# Mutating a nanobody against a bacterial cytoplasmic protein

An aspartate on one helix of the target, a bacterial cytoplasmic protein, stands out because the starting nanobody meets it with framework residues as well as a binding loop. Structures and binding effects alike are computed here, not measured, and may be mistaken.

Target, possibly a single domain: MKQKLLFLVFTDDACRQNHAFMYALECHALGHKVRLILEGPATACLNRLAEGGNFSQLFKRAKDSGLLEGACKTASGGCSTNEKDRDVAKIAGKEGLRLISDLDGHAGIGRFVESGYQIMIF

Starting nanobody: QVQLQESGGGLVQAGGSLRLSCAASGTISRLLIMGWYRQAPGKEREFVATITFAGNTNYADSVKGRFTISRDNAKNTVYLQMNSLKPEDTAVYYCAVLNIYSILSSGSRDYWGQGTQVTVSS

Here is the predicted structure of the unmutated complex.
């Protein structure tokens, strides 16, 4: 049965981040409707794209598959005064990743709940 | 192992159409994503379109509405119907079979075709 899945990634653990992307891609390959949002400390995973390793390949495949809904604007340093935190928002812009702020600066999930998505939290 | 054979490239006038085909030999997992990428002279290879076994598609913004990706699972073949061609579509087009497990270096890998030239004259 074809599902609608929202992958909400909060963890800062690289292994869990990798698996969240792998499961999102697997579900997409099986024909499910899949979206992925980066939240909280997980937004810092964008700093790892410059390393060119395994995560950057997973990220590129998710992007090329149309799975990336976006990243939370607040968590990406859009509301932070710390210059180091703002590097994540710059990387998101460079990658064309939407910074989502529809829940008072954060990425809301209500529209997905109303559309019948199951929420997968990592 | 998977081998990919592209066909259907050629020279076409602007506004014209071409249909690219890519036949895959060997066993293809239903979890693999097939797609088309292109590389113009002096430029990096760029995403064009992807499709899953279940028929989920995604397109680069530059080709949306003009290109259609499809697949015939019985023939292990993916197609790219290119309509309203423009000179900027001139590139070598590569067929790809994308494997999310290539990141794990577990004997899995992405597969790429040799490429087929598409030239759009003004």
């Amino acid at each position: 049965m074809k599902q609608k899945l929202l992958f909400l990634v909060f963890t800062d653990d690289a292994c869990r981040q990798n698996h969240a992307f792998m499961y999102a891609l697997e579900c997409h390959a099986l024909g499910h409707k899949v979206r992925l949002i980066l939240e909280g400390p997980a937004t810092a995973c964008l700093n790892r794209l410059a390393e060119g390793g395994n995560f950057s390949q997973l990220f590129k495949r998710a992007k090329d598959s149309g799975l990336l809904e976006g990243a939370c604007k607040t968590a990406s340093g859009g509301c932070s005064t710390n210059e180091k935190d703002r590097d994540v928002a710059k990387i998101a812009g460079k990658e064309g990743l939407r910074l989502i702020s529809d829940l008072d600066g954060h990425a809301g999930i209500g529209r997905f709940v109303e559309s019948g998505y199951q929420i997968m939290i990592f | 192992q998977v081998q990919l054979q592209e066909s259907g490239g050629g020279l076409v006038q602007a506004g014209g159409s071409l249909r690219l085909s890519c036949a895959a030999s060997g066993t293809i997992s239903r979890l693999l994503i097939m797609g088309w990428y292109r590389q113009a002279p002096g430029k990096e290879r760029e995403f064009v379109a992807t499709i899953t076994f279940a028929g989920n598609t995604n397109y680069a913004d530059s080709v949306k509405g003009r290109f259609t990706i499809s697949r015939d699972n019985a023939k292990n073949t993916v197609y790219l119907q290119m309509n309203s061609l423009k000179p900027e579509d001139t590139a070598v087009y590569y067929c790809a079979v994308l494997n999310i497990y290539s990141i794990l270096s577990s004997g899995s890998r992405d597969y790429w075709g040799q490429g087929t030239q598409v030239t759009v004259s003004s």

Numbering runs sequentially along each chain, not by an antibody scheme. The aspartate is target D64, contacted by the binder's Y37, F47, T50 and N58. The binder's CDR2 loop also lies along target H28 to H32, while CDR3 reaches target M22, L25, E26, N54, L58 and R61.

Each design is made from, and compared with, the incumbent, the best design so far. Residues belong to the binder unless marked as the target's.

## Design 1: N56F/N58D/I103V

Q: What happens when CDR2 trades asparagines for a ring and an acid, and a CDR3 isoleucine shrinks?

A: The combination is predicted to impair binding severely. Originally, N56 hydrogen-bonds to the target backbone at H28, G31 and H32, N58 does so at target D64, and I103 rests against target N54 and L58. The mutant cannot be placed reliably. Lost backbone bonds may contribute, but no mutation is isolated.

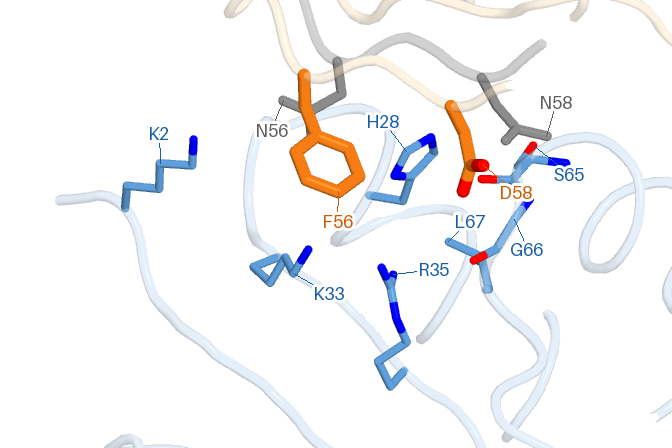
N56F/N58D near target H28, S65 and G66, with old side chains gray, new ones orange and target residues blue. Throughout, dashed lines are the polar contacts of just the one model drawn; the description keeps to bonds found in a majority of the models.

## Design 2: N56S

Q: Can a shorter polar residue replace this CDR2 asparagine?

A: Serine comes out behind in the prediction. The asparagine amide bonds to the target backbone where a helix gives way to a loop, and without it no dependable complex emerges. Serine probably lacks the reach to span target H28, G31 and H32.

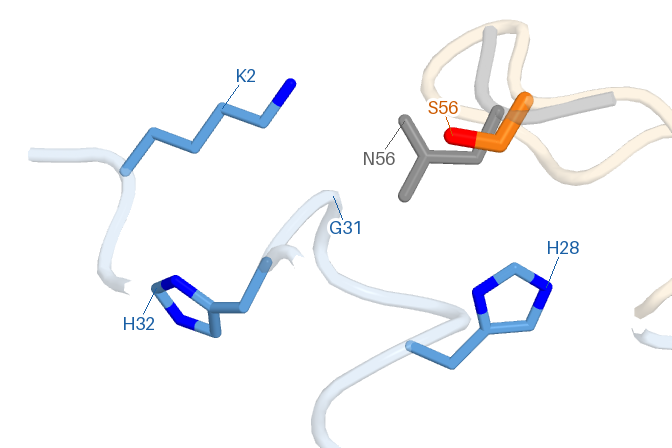
N56S beside target H28, G31 and H32.

## Design 3: T50I

Q: How does nonpolar isoleucine fare in place of threonine at the start of CDR2?

A: It is computed to be unfavorable. T50 hydrogen-bonds to the backbone of target D64, whereas the mutant's placement is uncertain. Isoleucine keeps the branched shape but lacks the hydroxyl, a likely source of the penalty.

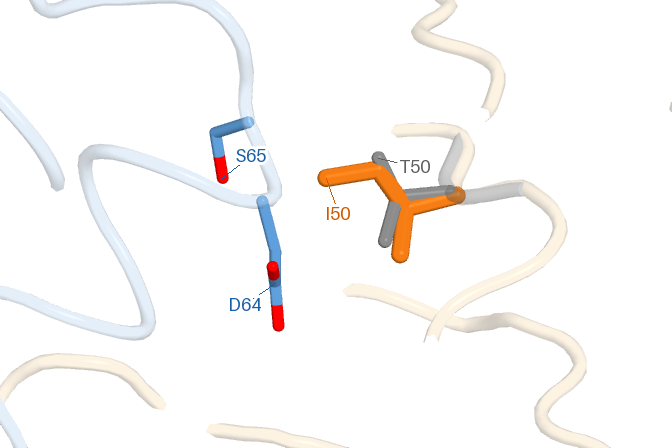
T50I laid onto the incumbent's pose, with target D64 and S65.

## Design 4: L104P

Q: What does a proline do at this point in CDR3?

A: It is predicted to improve binding, and the design becomes the incumbent. L104 leans on target M22, but proline finds no lasting partner, and I103 loses touch with target L58. These losses do not explain the gain; proline's restricted backbone might favor a useful loop shape.

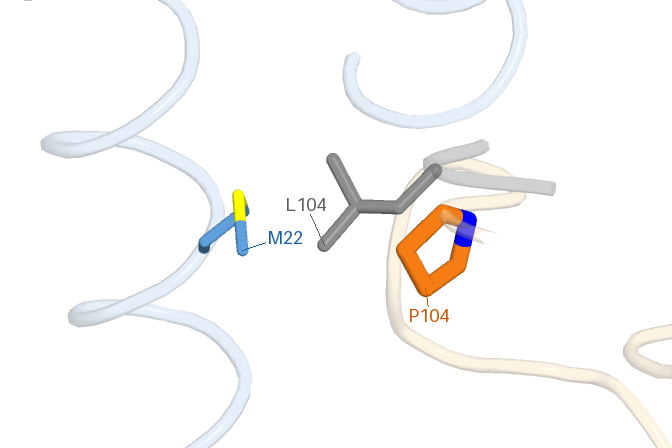
L104P with target M22.

## Design 5: I100L

Q: Are isoleucine and its isomer leucine interchangeable here in CDR3?

A: The leucine design is expected to be a much weaker binder. I100 sits against L25 and E26 on a target helix, while the mutant has no trustworthy bound arrangement. Since size and hydrophobicity hardly change, the position of the branch probably matters.

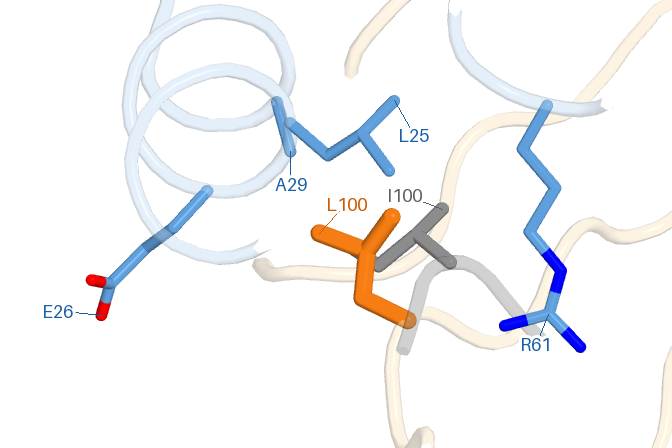
I100L among target L25, E26, A29 and R61.

## Design 6: T50W

Q: What follows from putting the largest side chain at position 50 of CDR2?

A: Tryptophan is predicted to be highly damaging. Threonine fits against target D64 and bonds to its backbone; with tryptophan, the model cannot settle on a complex. As with isoleucine, the hydroxyl is gone, and crowding may add to the cost.

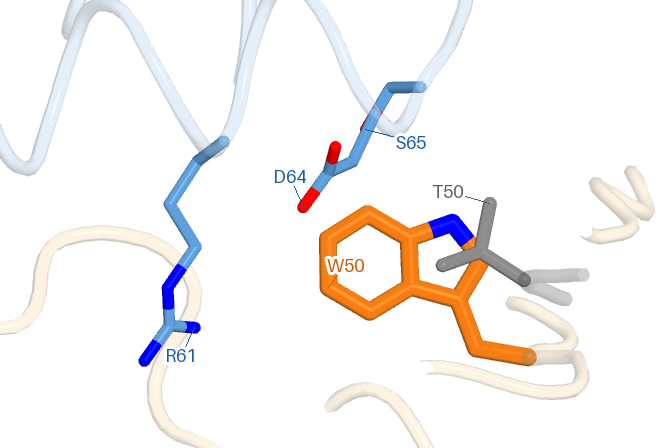
T50W near target R61, D64 and S65.

## Design 7: T52K

Q: How does a long, positively charged residue do at another CDR2 threonine?

A: Lysine comes out far behind in the prediction. T52 lies against target H28 and A29, and its replacement leaves the binding mode unresolved. This patch of helix plausibly offers too little room and no partner for the charge.

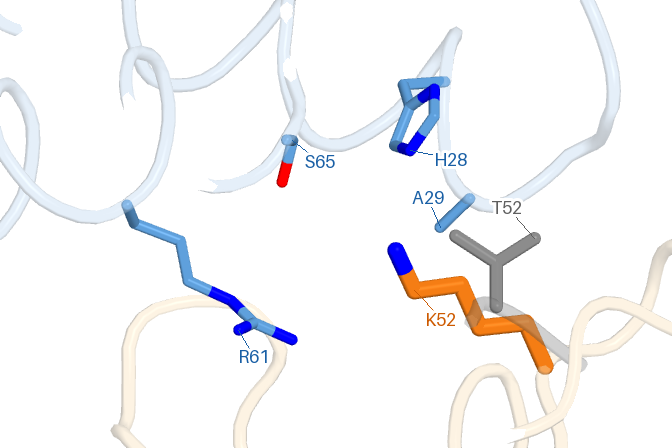
T52K with target H28, A29, R61 and S65.

## Design 8: S102A

Q: What is the effect of removing this CDR3 hydroxyl?

A: The mutation is predicted to be tolerated, with about the same result, so the incumbent stays. Serine only grazes target N54. Alanine nestles against target M22 and L58 and bonds through its backbone to target N54. A methyl group suits those nonpolar neighbors, yet the added contacts bring no clear advantage.

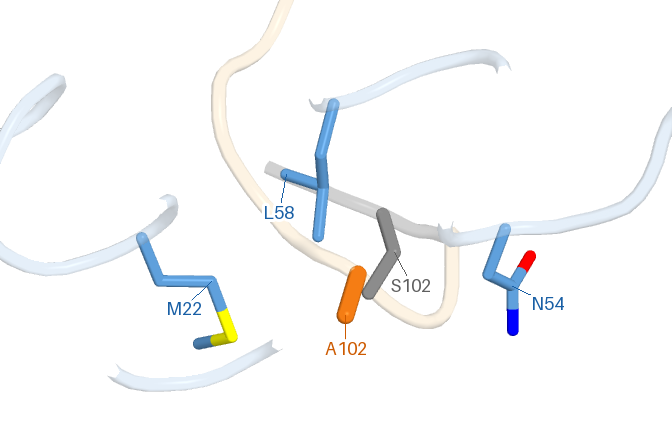
S102A with target M22, N54 and L58.

## Design 9: N99E

Q: Does a negative charge at position 99 of CDR3 change anything?

A: It is computed to be roughly neutral and is not adopted here. Asparagine and glutamate both hydrogen-bond to target R61 through their backbone, which may explain why the side chain matters little. No salt bridge to the glutamate appears.

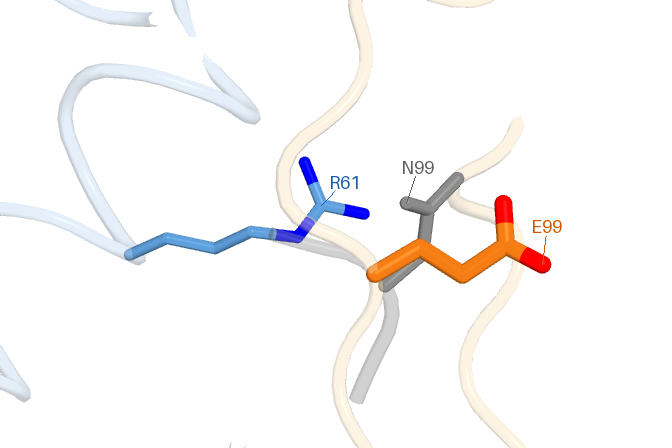
N99E beside target R61.

## Design 10: T52V

Q: What if a methyl group replaces the hydroxyl at position 52 of CDR2?

A: Valine is predicted to be advantageous and joins L104P in the incumbent. Like threonine, it touches target H28 and A29. Nearby, N56 gives up its contacts with target H28 and gains a bond to the backbone of target G31, while Y101 leaves target M22. Together with the lysine result, this suggests a spot suited to compact, nonpolar residues.

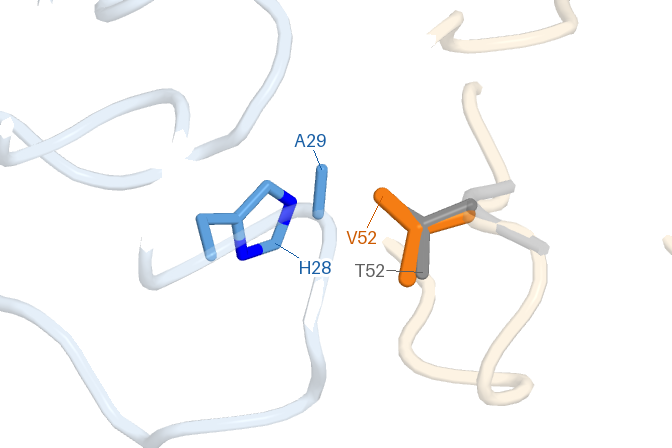
T52V against target H28 and A29.

## Design 11: I100Y

Q: How does an aromatic ring compare with isoleucine at position 100 of CDR3?

A: Tyrosine is computed to be unfavorable. It still meets target L25 and E26, and the Y101 backbone even gains a bond to target R61, so the contacts do not account for the decline. A preference for isoleucine's branching close to the backbone would fit both this and the leucine result.

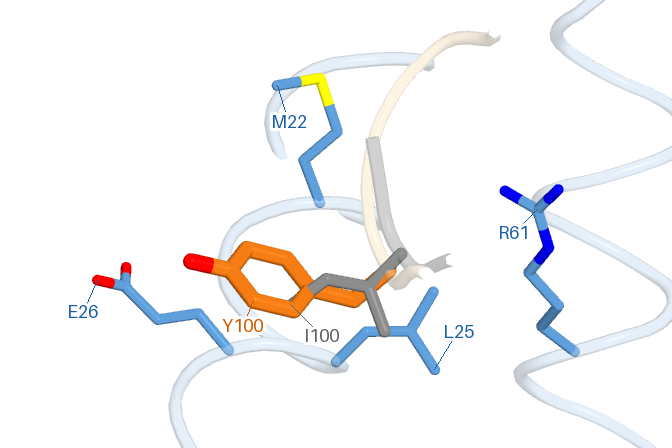
I100Y among target M22, L25, E26 and R61.

## Design 12: L98M/I100E/S102I

Q: What comes of introducing methionine, glutamate and isoleucine together into CDR3?

A: A far weaker binder is expected. In the incumbent, L98 brushes target R61, I100 meets target L25 and E26, and S102 now rests on target M22 and L58, its backbone bonded to target N54. The mutant finds no reliable position. Repulsion between E100 and target E26 is plausible, though the other mutations could contribute.

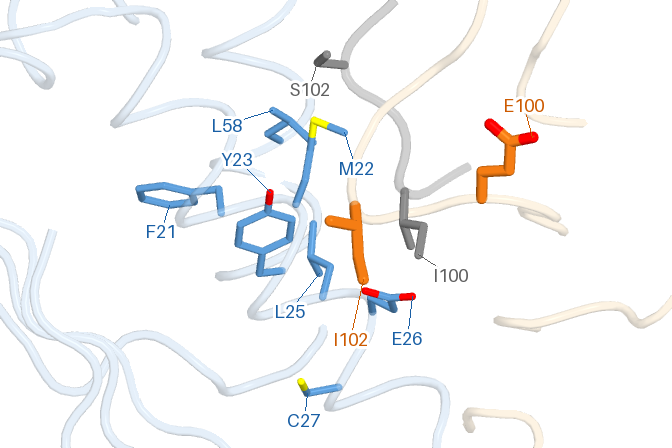
I100E/S102I laid onto the incumbent's pose, with target M22, L25, E26 and L58.

## Design 13: R30L/T50H/N58L

Q: How does the nanobody respond to leucines in CDR1 and CDR2, plus histidine at position 50?

A: The set is predicted to be very damaging. R30 only skims target A29, but T50 and N58 bond to the backbone of target D64, and N58 also touches target S65 and G66. No convincing complex results. Disrupted bonding around target D64 is a reasonable suspect, although the effects cannot be separated.

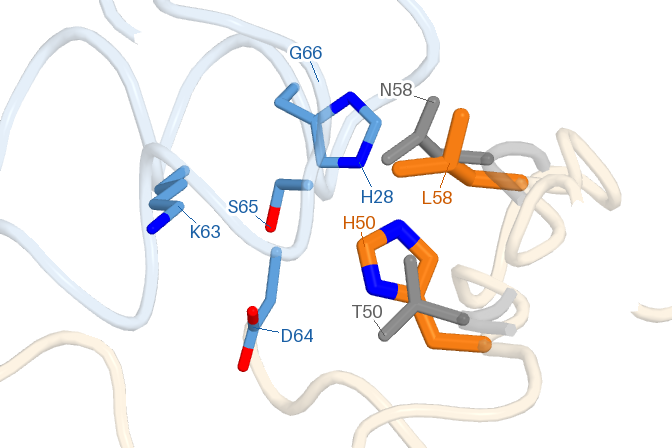
T50H/N58L near target K63, D64, S65 and G66.

## Design 14: A54F

Q: What happens when a CDR2 alanine gains a phenyl ring?

A: The design comes out far behind in the prediction. Alanine lightly touches target K2, A29, L30 and G31, while phenylalanine leaves the nanobody's placement in doubt. Light contact need not mean spare room, and the ring may not fit at this helix end.

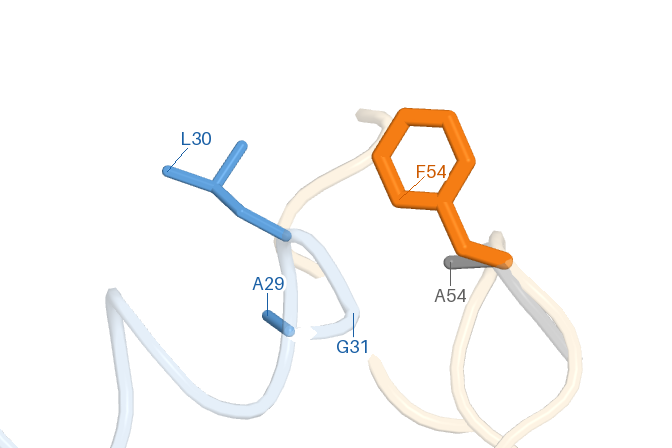
A54F laid onto the incumbent's pose, with target A29, L30 and G31.

## Design 15: L32Y/N99E/P104S

Q: What does a CDR1 tyrosine do alongside glutamate and serine in CDR3?

A: The trio is computed to be favorable and is carried into the incumbent. Position 32 has no persistent target contact before or after, E99 keeps the backbone bond to target R61, and S104 only grazes target N54, where proline had come to rest. Elsewhere, N56 gains packing against target H28 and N58 against target D64, while L31 leaves target L30.

The benefit may be indirect. N99E alone made little difference earlier, and no single mutation can take the credit.

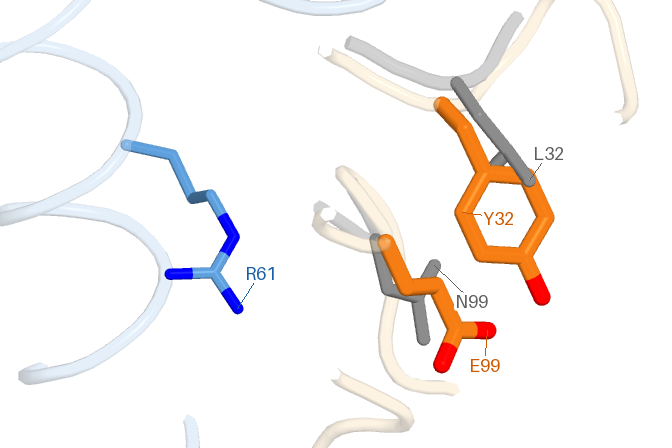
L32Y/N99E with target R61.

## Design 16: T57A/L98F/Y101I

Q: What results from trimming a CDR2 threonine while CDR3 gains one ring and loses another?

A: Predicted binding is essentially unchanged, and the incumbent stays. Position 57 remains without a stable target partner, F98 lies against target R61 as leucine does, and I101 drops tyrosine's faint contact with target M22. The packing just gained by N56 and N58 disappears, as does the E99 backbone bond, without evident net cost.

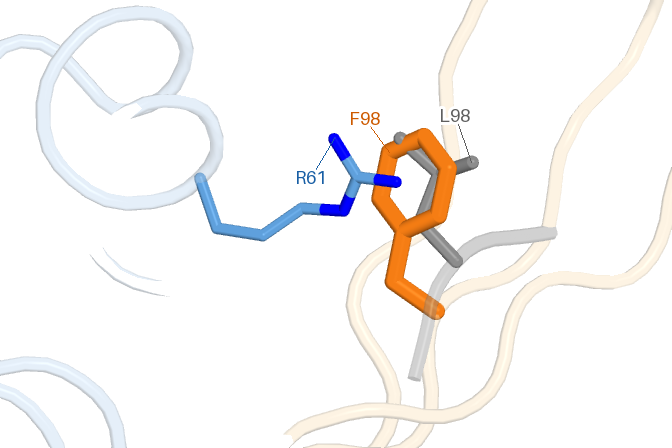
L98F beside target R61.

## Design 17: I33V/T50V/D110E

Q: How do three modest substitutions, one in each CDR, add up?

A: They are predicted to impair binding greatly. In the incumbent, I33 presses on target R61, D110 forms a salt bridge with that arginine, and T50 bonds to the backbone of target D64. The mutant has no well-defined pose, and disturbance at either target residue could be responsible.

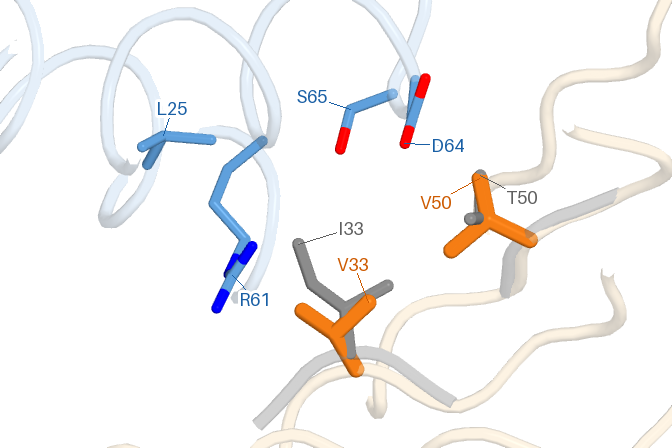
I33V/T50V laid onto the incumbent's pose, with target L25, R61, D64 and S65.

## Design 18: T50V

Q: What does valine at position 50 of CDR2 do on its own?

A: It is computed to be strongly unfavorable. Threonine's bond to the target D64 backbone vanishes, and valine merely brushes target A29. The nanobody shifts: Y37 and F47 leave target D64, V52 and N56 meet target L30, and N58 bonds to target K2.

Valine nearly matches threonine in shape, so the hydroxyl probably helps hold the original orientation. That fits every replacement tried here, and contrasts with the same swap at position 52.

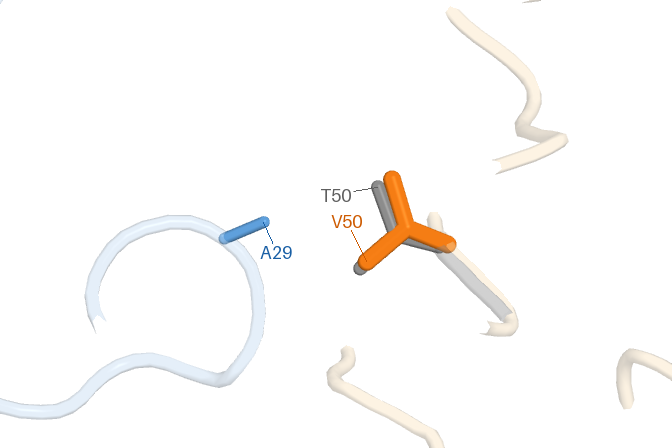
T50V with target A29, the incumbent laid onto the mutant's pose.

## The resulting nanobody: L32Y/T52V/N99E/L104S

Design 15 is the best overall. It is expected to be a much stronger binder than the starting nanobody, and its interface is modelled with confidence.

Final sequence: QVQLQESGGGLVQAGGSLRLSCAASGTISRLYIMGWYRQAPGKEREFVATIVFAGNTNYADSVKGRFTISRDNAKNTVYLQMNSLKPEDTAVYYCAVLEIYSISSSGSRDYWGQGTQVTVSS

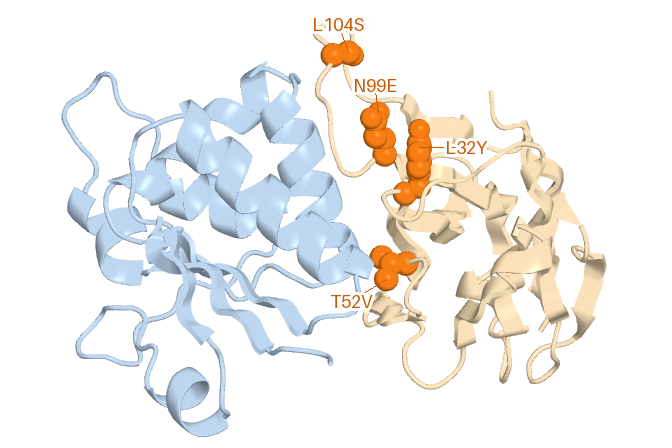
The whole final complex, with the target pale blue, the binder pale orange and side chains that differ from the start as orange spheres.

## What this target wants from a binder

The predictions favor polar side chains that reach the target's backbone: threonine at 50 and asparagine at 58 for target D64, and asparagine at 56 for target G31 and H32. The evidence is strongest for T50, whereas N58 is only changed in combinations. Framework Y37 and F47 complete the setting around target D64, though neither is varied.

Along the target helix bearing L25, H28 and A29, the predictions favor closely fitting nonpolar residues: valine at 52, alanine at 54 and isoleucine at 100. Target R61 is held by nonpolar I33 and L98, the backbone at 99 and the negative charge of D110. Positions 99, 102 and 104 allow some variation.

The changes to avoid, by these predictions, are removing the hydroxyl at 50, shortening N56, placing a long charged residue at 52 or a bulky ring at 54, and reshaping I100, even to leucine.